Minibinder mutations against a glycine cleavage system H protein

The target is the lipoyl-binding domain of the glycine cleavage system H protein from Corynebacterium aurimucosum. Its site consists mostly of strands and loops, with a mix of acidic, polar and nonpolar side chains.

Target sequence: TVRIGITSVATDRLGEVVFAELPAVGDTVEHGETCGEVESTKSVSDLYSPVTGTVTAVNEGVHDDYAVINNDPFGEGWLFEVE

Starting minibinder, 94 residues: SIFDELERLAEEIEEQIAKIRREGLTEENLDRLVELFKRYQKRLPEAKKMAESLSEEERRKLEEAIEKYERYRRVIRAYLRAFYGKSPVVLEAQ

In silico complex, binder last:
């Protein structure tokens, strides 16, 4: 099982995240294909999966405060897990 | 009340959208719209936490607020995409 997130370098370039669309538990993601979307104050970005597998967990907490993605991208701001 | 605040924010959001439609999309008017939306987004969870104690009228107002939130998000997404375009982000596994 691996935890998926946005790198701090990428979040610095995105600016403040205002919405994220994540895959659902049970969805399949494929390496190099889109699996979600993030909207920031200055961009709309497609999210590309780094691995192939099944989504086993999604961080629902990000929907309460998307700033955690910017501030703690693999801590509180993790996005989903793949097996 | 929280519902009065959400209604006032919705009115401001809709006025800002109407302004953008009349005057065209600019960085300034899009920034203002995003600012208003962030306030709405922040207040909505507070109303949801009251769900068990809500009257029927308050529950209906909450349902309306949730519907408006989704509509505003889609409008803002379209404006952000139109103004800034789209870019890829490759995620990282740990």
């Amino acid at each position: 099982t691996v935890r998926i997130g946005i790198t701090s370098v990428a979040t610095d370039r995105l600016g403040e995240v205002v919405f994220a669309e994540l895959p659902a538990v049970g969805d399949t993601v494929e390496h190099g294909e889109t699996c979600g979307e993030v909207e920031s104050t200055k961009s709309v970005s497609d999210l590309y999966s780094p691995v192939t597998g099944t989504v086993t967990a999604v961080n629902e907490g990000v929907h309460d405060d998307y700033a955690v993605i910017n501030n703690d991208p693999f801590g509180e701001g993790w996005l989903f897990e793949v097996e | 009340s929280i519902f009065d605040e959400l209604e006032r924010l919705a009115e401001e959001i809709e006025e800002q959208i109407a302004k953008i439609r009349r005057e065209g999309l600019t960085e300034e008017n899009l920034d203002r719209l995003v600012e208003l939306f962030k306030r709405y987004q922040k207040r909505l969870p507070e109303a949801k936490k009251m769900a068990e104690s809500l009257s029927e009228e308050e529950r209906r107002k909450l349902e309306e607020a949730i519907e408006k939130y989704e509509r505003y998000r889609r409008v803002i997404r379209a404006y952000l995409r139109a103004f800034y375009g789209k870019s890829p982000v490759v995620l990282e596994a740990q």

The binder lays its second and third helices against the target, while two short strands in its tail pair with the target's backbone. Each round tests a mutation on the reference, the best design so far. All structures and binding outcomes here are computed, and none has been checked by experiment.

Round 1. Does E92Y do anything to binding at all?

Result: Not really; it is predicted to be neutral and is not kept. In the binder's second strand, both glutamate and tyrosine form a backbone hydrogen bond with target Gly5 and rest against Thr7 and Phe74. Backbone pairing needs no particular side chain, which may explain the tolerance.

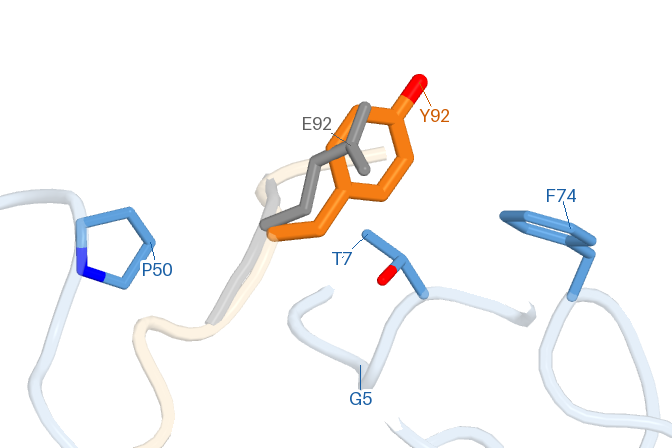
E92Y beside target Gly5, Thr7 and Phe74, with the old side chain gray, the new one orange and target residues blue. Only one of the repeated predictions is pictured each time, with dashes for its possible hydrogen bonds; the discussion ignores those that don't recur across predictions.

Round 2. Is it fair to say that L91V outperforms the reference?

Result: No, it is predicted to underperform, so leucine stays. From a loop between the binder's strands, Leu91 reaches a nonpolar cluster of target Ile4, Ile6, Leu47, Pro50, Leu79 and Phe80. The shorter valine probably cannot fill that space, though the variant has no reliable modelled placement to confirm this.

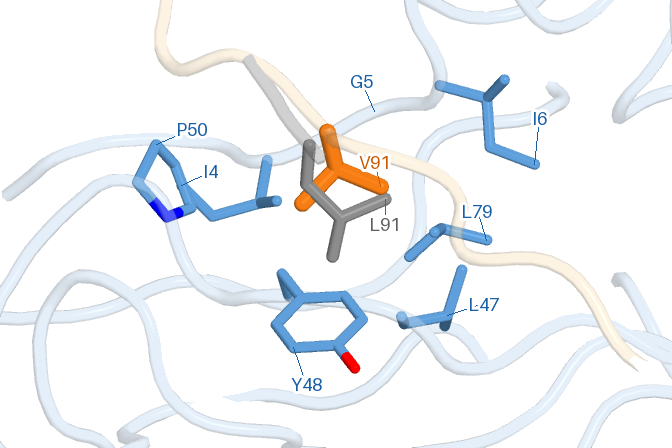
L91V among target Ile4, Ile6, Leu47, Pro50 and Leu79.

Round 3. What is the predicted binding consequence of K38M?

Result: None. Lys38, in the binder's second helix, lies against target Glu16 and Val18 and forms a salt bridge with Glu16. Methionine keeps the packing without the charge, suggesting that this bridge is dispensable. The reference is unchanged.

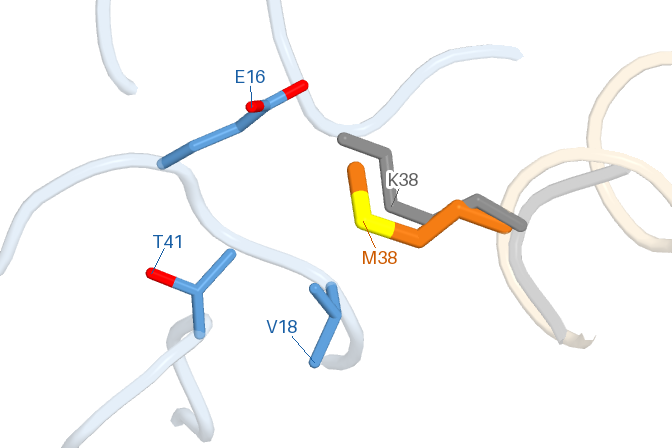
K38M with target Glu16, Val18 and Thr41.

Round 4. Should we worry that V89F might wreck binding?

Result: Yes, binding is predicted to worsen, and the mutation is dropped. Val89, in the binder's first strand, touches target Ser45 and Leu47 while its backbone pairs with Asp46 and Tyr48. A phenyl ring may be too bulky here, but the variant's structure is too uncertain to tell.

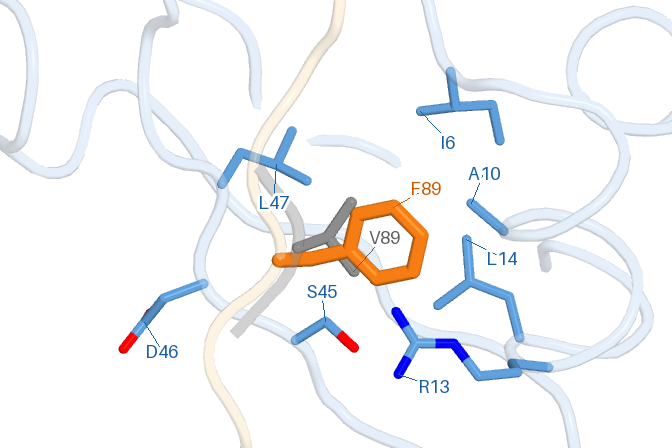
V89F near target Ile6, Leu14, Ser45, Asp46 and Leu47.

Round 5. Does R81L have any effect on binding?

Result: Yes, it strengthens predicted binding and becomes the reference. Arg81, in the binder's third helix, forms a salt bridge with target Glu37. Leucine gives this up and settles against target Val44, which binder Arg77 now touches too. Covering that nonpolar side chain appears to be worth more than the charge pair.

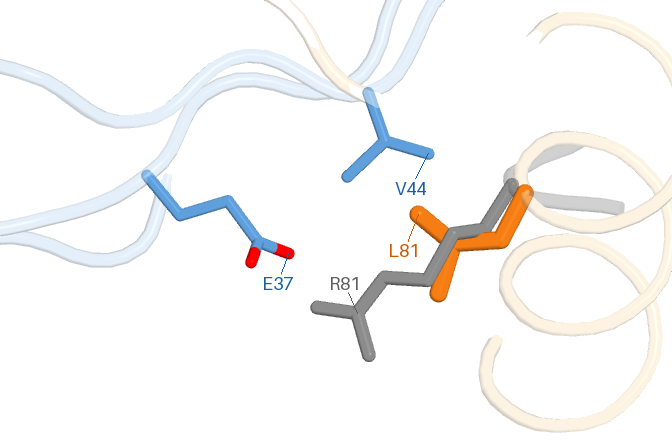
R81L with target Glu37 and Val44.

Round 6. Does E67R outperform the reference, which now carries R81L?

Result: No, predicted performance is on par, and Glu67 stays. Neither side chain at this position in the binder's third helix makes lasting contact with the target, which probably explains why reversing the charge matters so little.

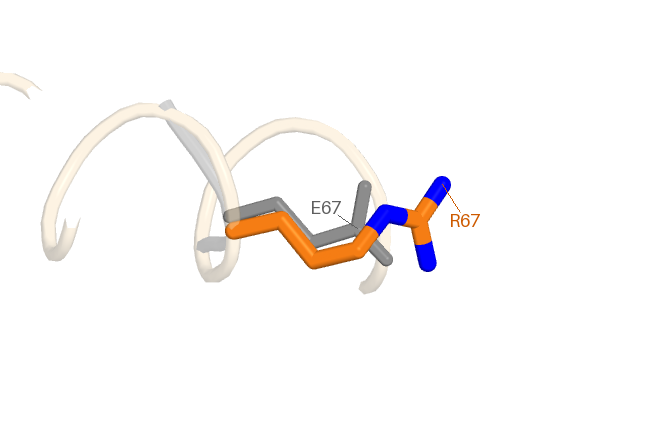
E67R, with no target residue close enough to be drawn.

Round 7. What verdict describes the expected effect of L54F on binding?

Result: None. This binder loop position has no stable target contact with either leucine or phenylalanine. Contacts shift elsewhere, including a new backbone hydrogen bond from binder Pro88 to target Arg13, without net benefit. Leu54 stays.

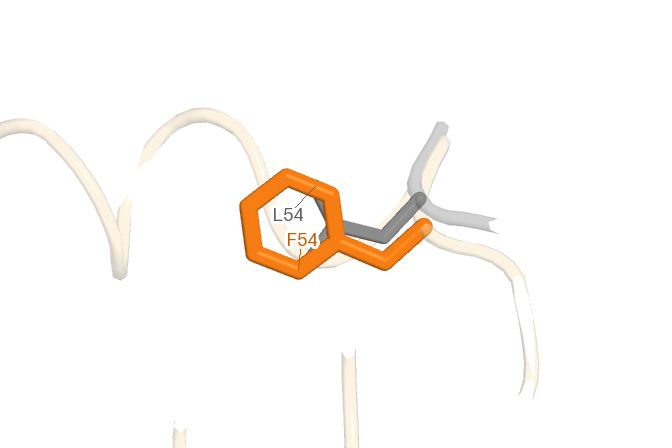
L54F, with no target residue near enough to show.

Round 8. Is there reason to fear that G85F harms binding?

Result: Yes, binding is predicted to become far worse, so glycine stays. Gly85, in the loop joining the binder's third helix to its first strand, only grazes target Val44, and the variant cannot be placed with confidence. Contacts do not explain the loss; the turn may need glycine's small size or backbone freedom.

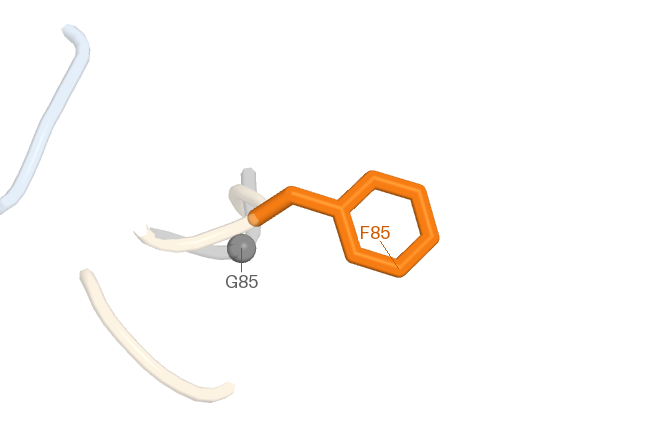
G85F, with no target residue within drawing range.

Round 9. Does L81F change binding at all?

Result: Yes, it weakens predicted binding, and Leu81 is retained. Where leucine sits against target Val44, phenylalanine hardly meets it. Binder Leu80 also loses Val44, and binder Val34 loses target Thr41, although binder Lys86 gains a salt bridge with target Glu37. Shape seems to matter here as well as nonpolar character.

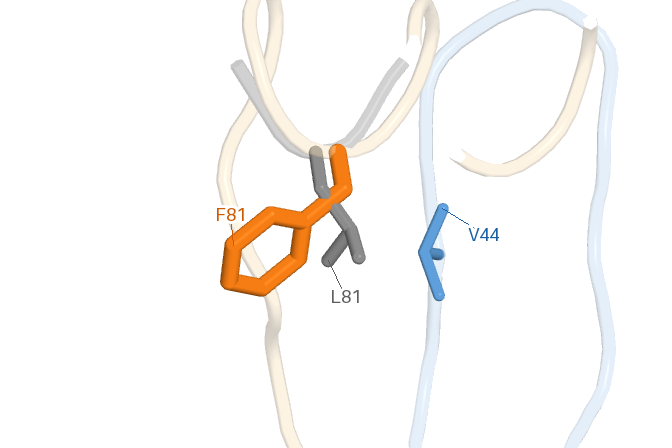
L81F beside target Val44.

Round 10. Would it be accurate to say that Q94N beats the reference?

Result: No, the two are predicted to be level, and Gln94 stays. At the binder's end, both amides pair with the backbone of target Arg3 and touch Phe74. The shorter asparagine adds a hydrogen bond to the Arg3 backbone, while binder Val34 loses contact with target Thr41.

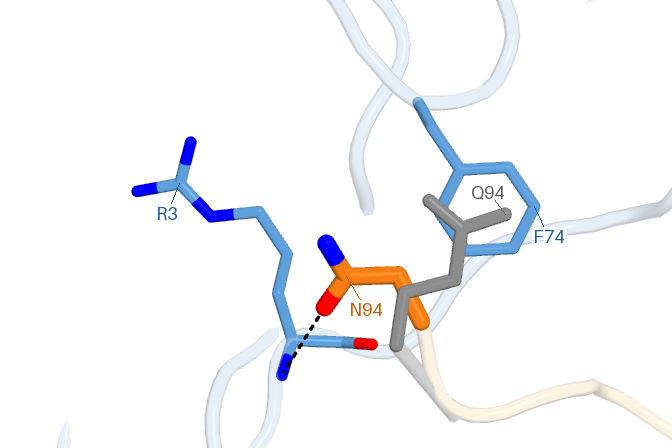
Q94N with target Arg3 and Phe74.

Round 11. What effect is Q41H predicted to have on binding?

Result: None. Gln41, in the binder's second helix, hydrogen-bonds to the backbone of target Val18 and touches Tyr66. Histidine instead bonds to the backbone of target Val17 and leans on Glu16 and Val18, while binder Lys38 loses its salt bridge. The exchanges apparently balance, and Gln41 stays.

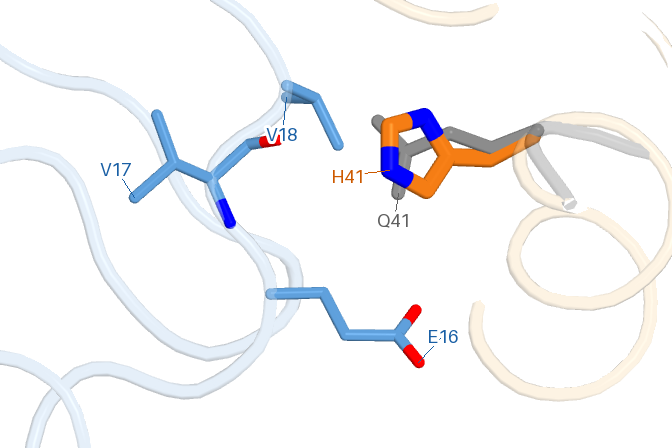
Q41H near target Glu16, Val17 and Val18, with the old binder laid onto the new pose.

Round 12. Should we be concerned that D31Q might spoil binding?

Result: No, it is predicted to enhance binding slightly, and the reference becomes D31Q/R81L. Asp31, in the binder's second helix, has no persistent target contact. Glutamine hydrogen-bonds to the backbone of target Thr41 and lies against Lys42. Its extra length and its ability to donate a hydrogen bond plausibly suit this target loop.

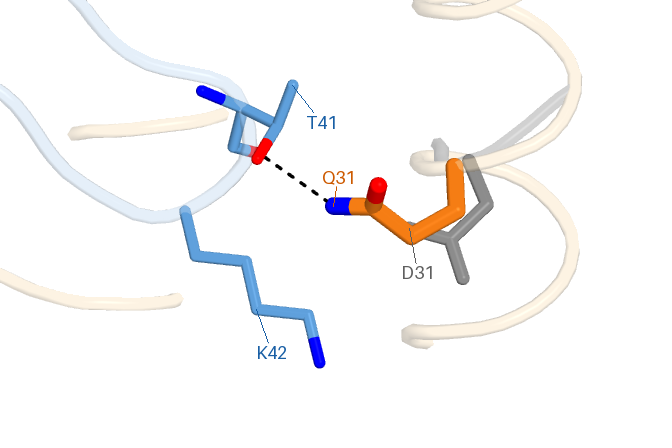
D31Q beside target Thr41 and Lys42.

Round 13. Is it true that P88Y outperforms the reference?

Result: Yes, it is predicted to bind better, and the reference becomes D31Q/R81L/P88Y. Pro88, in the binder's first strand, touches target Tyr48, whereas tyrosine spans both Tyr48 and Asp46. Binder Leu91 gains packing against target Tyr48, as does binder Leu80 against target Lys42. The broader contact seems to outweigh a lost hydrogen bond between binder Ser87 and target Ser45.

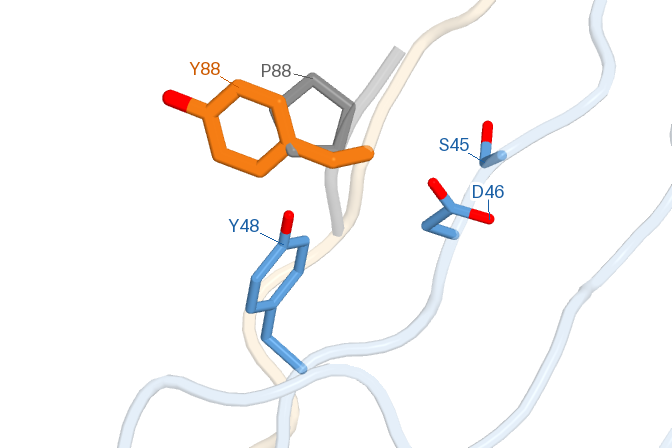
P88Y with target Ser45, Asp46 and Tyr48.

Round 14. Which verdict sums up the computed binding consequence of E92W?

Result: None. Tryptophan preserves the backbone bond to target Gly5 and the contact with Thr7, but loses glutamate's contact with Phe74. The large ring finds no new partner, and the binder keeps Glu92.

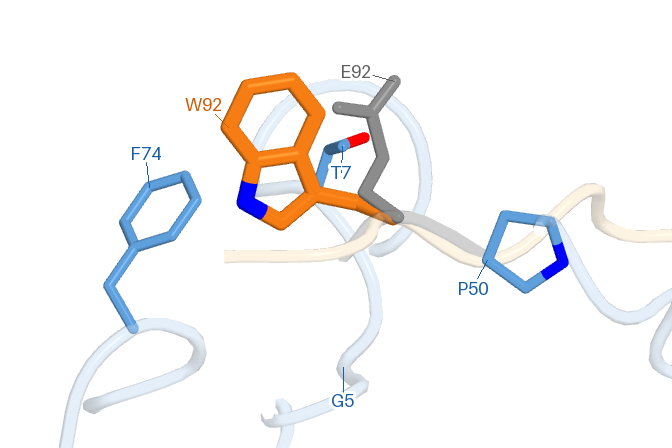
E92W near target Gly5, Thr7, Pro50 and Phe74.

Round 15. Should we worry about Q94N in the current reference?

Result: No, it is again predicted to leave binding alone, and it is not kept. Asparagine retains the backbone pairing with target Arg3 and the contact with Phe74, so the length of this side chain appears unimportant.

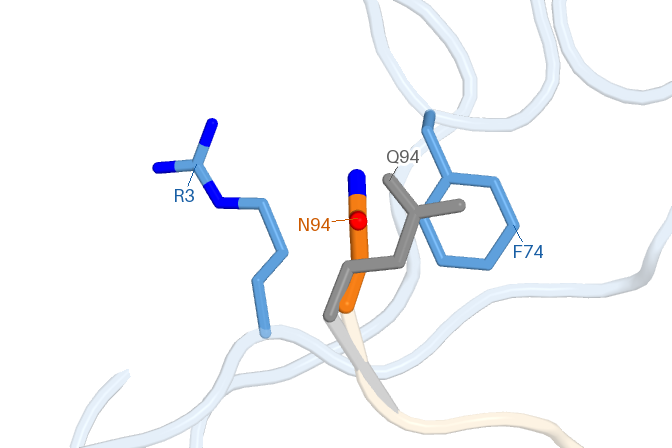
Q94N beside target Arg3 and Phe74.

Round 16. Does E92Y do anything to binding in the current reference?

Result: Not really; the prediction is neutral again, and Glu92 stays. Tyrosine keeps the same contacts with target Gly5, Thr7 and Phe74. With glutamate, tyrosine and tryptophan all faring alike, this binder position probably contributes mainly through its backbone.

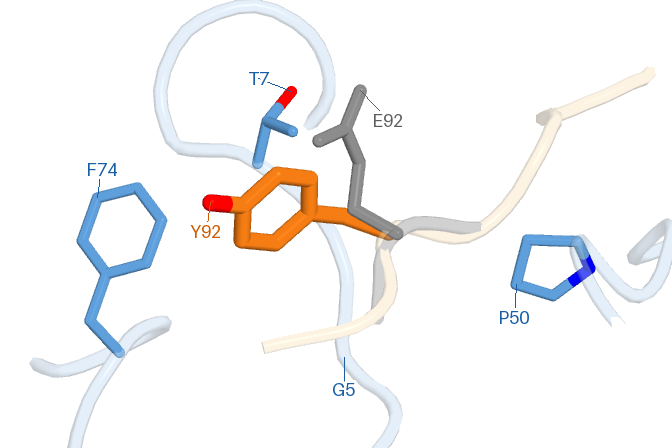
E92Y with target Gly5, Thr7, Pro50 and Phe74.

Round 17. Can we say that V34T outperforms the reference?

Result: No, it is predicted to underperform and is dropped. Val34, in the binder's second helix, rests on target Thr41, which the similarly sized but polar threonine scarcely reaches. Target Lys42 also loses its salt bridge with binder Glu27 and its packing with binder Gln31 and Leu80. Valine's nonpolar contact may help seat the helix against this loop.

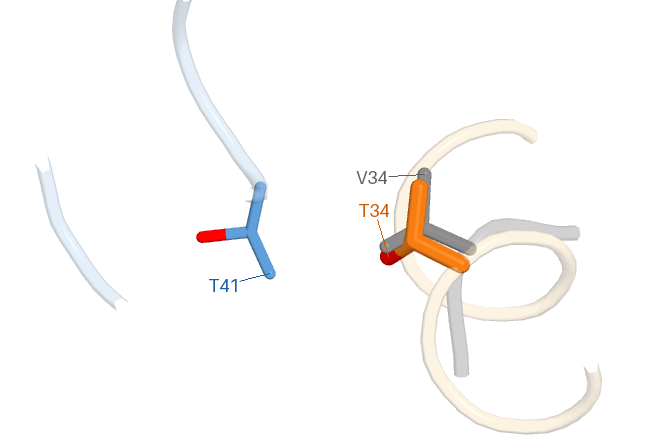
V34T beside target Thr41.

Round 18. What is the predicted consequence of V90Y for binding?

Result: Decline. Val90, in the binder's first strand, only brushes target Tyr48, and tyrosine makes fuller contact with it. However, binder Glu27 loses its salt bridge with target Lys42, and binder Gln31 and Leu80 stop packing against that lysine. The local gain may cost more elsewhere, and Val90 stays.

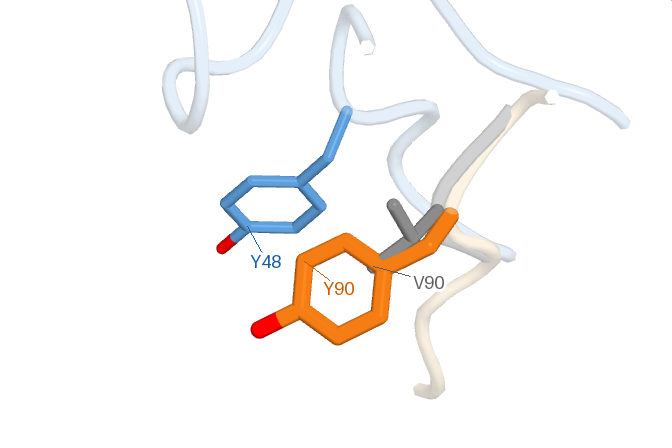
V90Y beside target Tyr48.

The best design overall is D31Q/R81L/P88Y. It is predicted to bind far better than the starting design, with moderate confidence in the modelled interface.

Final sequence: SIFDELERLAEEIEEQIAKIRREGLTEENLQRLVELFKRYQKRLPEAKKMAESLSEEERRKLEEAIEKYERYRRVIRAYLLAFYGKSYVVLEAQ

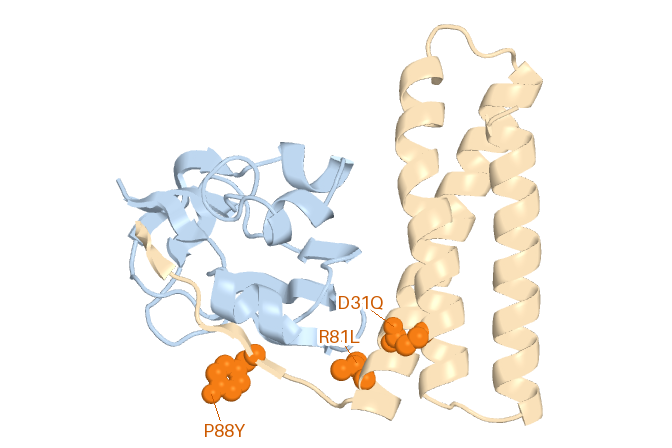
The whole final complex, with the target pale blue, the binder pale orange and the side chains that differ from the start as orange spheres.

For this target, the predictions favor a binder whose tail pairs with the target's backbone: Ser87, Val89 and Leu91 along target Val44, Asp46 and Tyr48, and positions 92 and 94 along target Gly5 and Arg3. On that tail they favor leucine at 91 for the nonpolar cluster, a compact valine at 89, tyrosine at 88 across target Asp46 and Tyr48, and glycine at 85 in the connecting loop.

On the binder's helices, they favor leucine at 81 against target Val44, nonpolar valine at 34 against target Thr41 and, by a small margin, glutamine at 31 to reach the backbone of the same target loop. Binder positions 38, 41, 54, 67, 92 and 94 tolerate the mutations tried without gaining from them. The changes to avoid, by prediction, are shortening Leu91, making position 34 polar, and placing bulky aromatic rings at 81, 85, 89 or 90.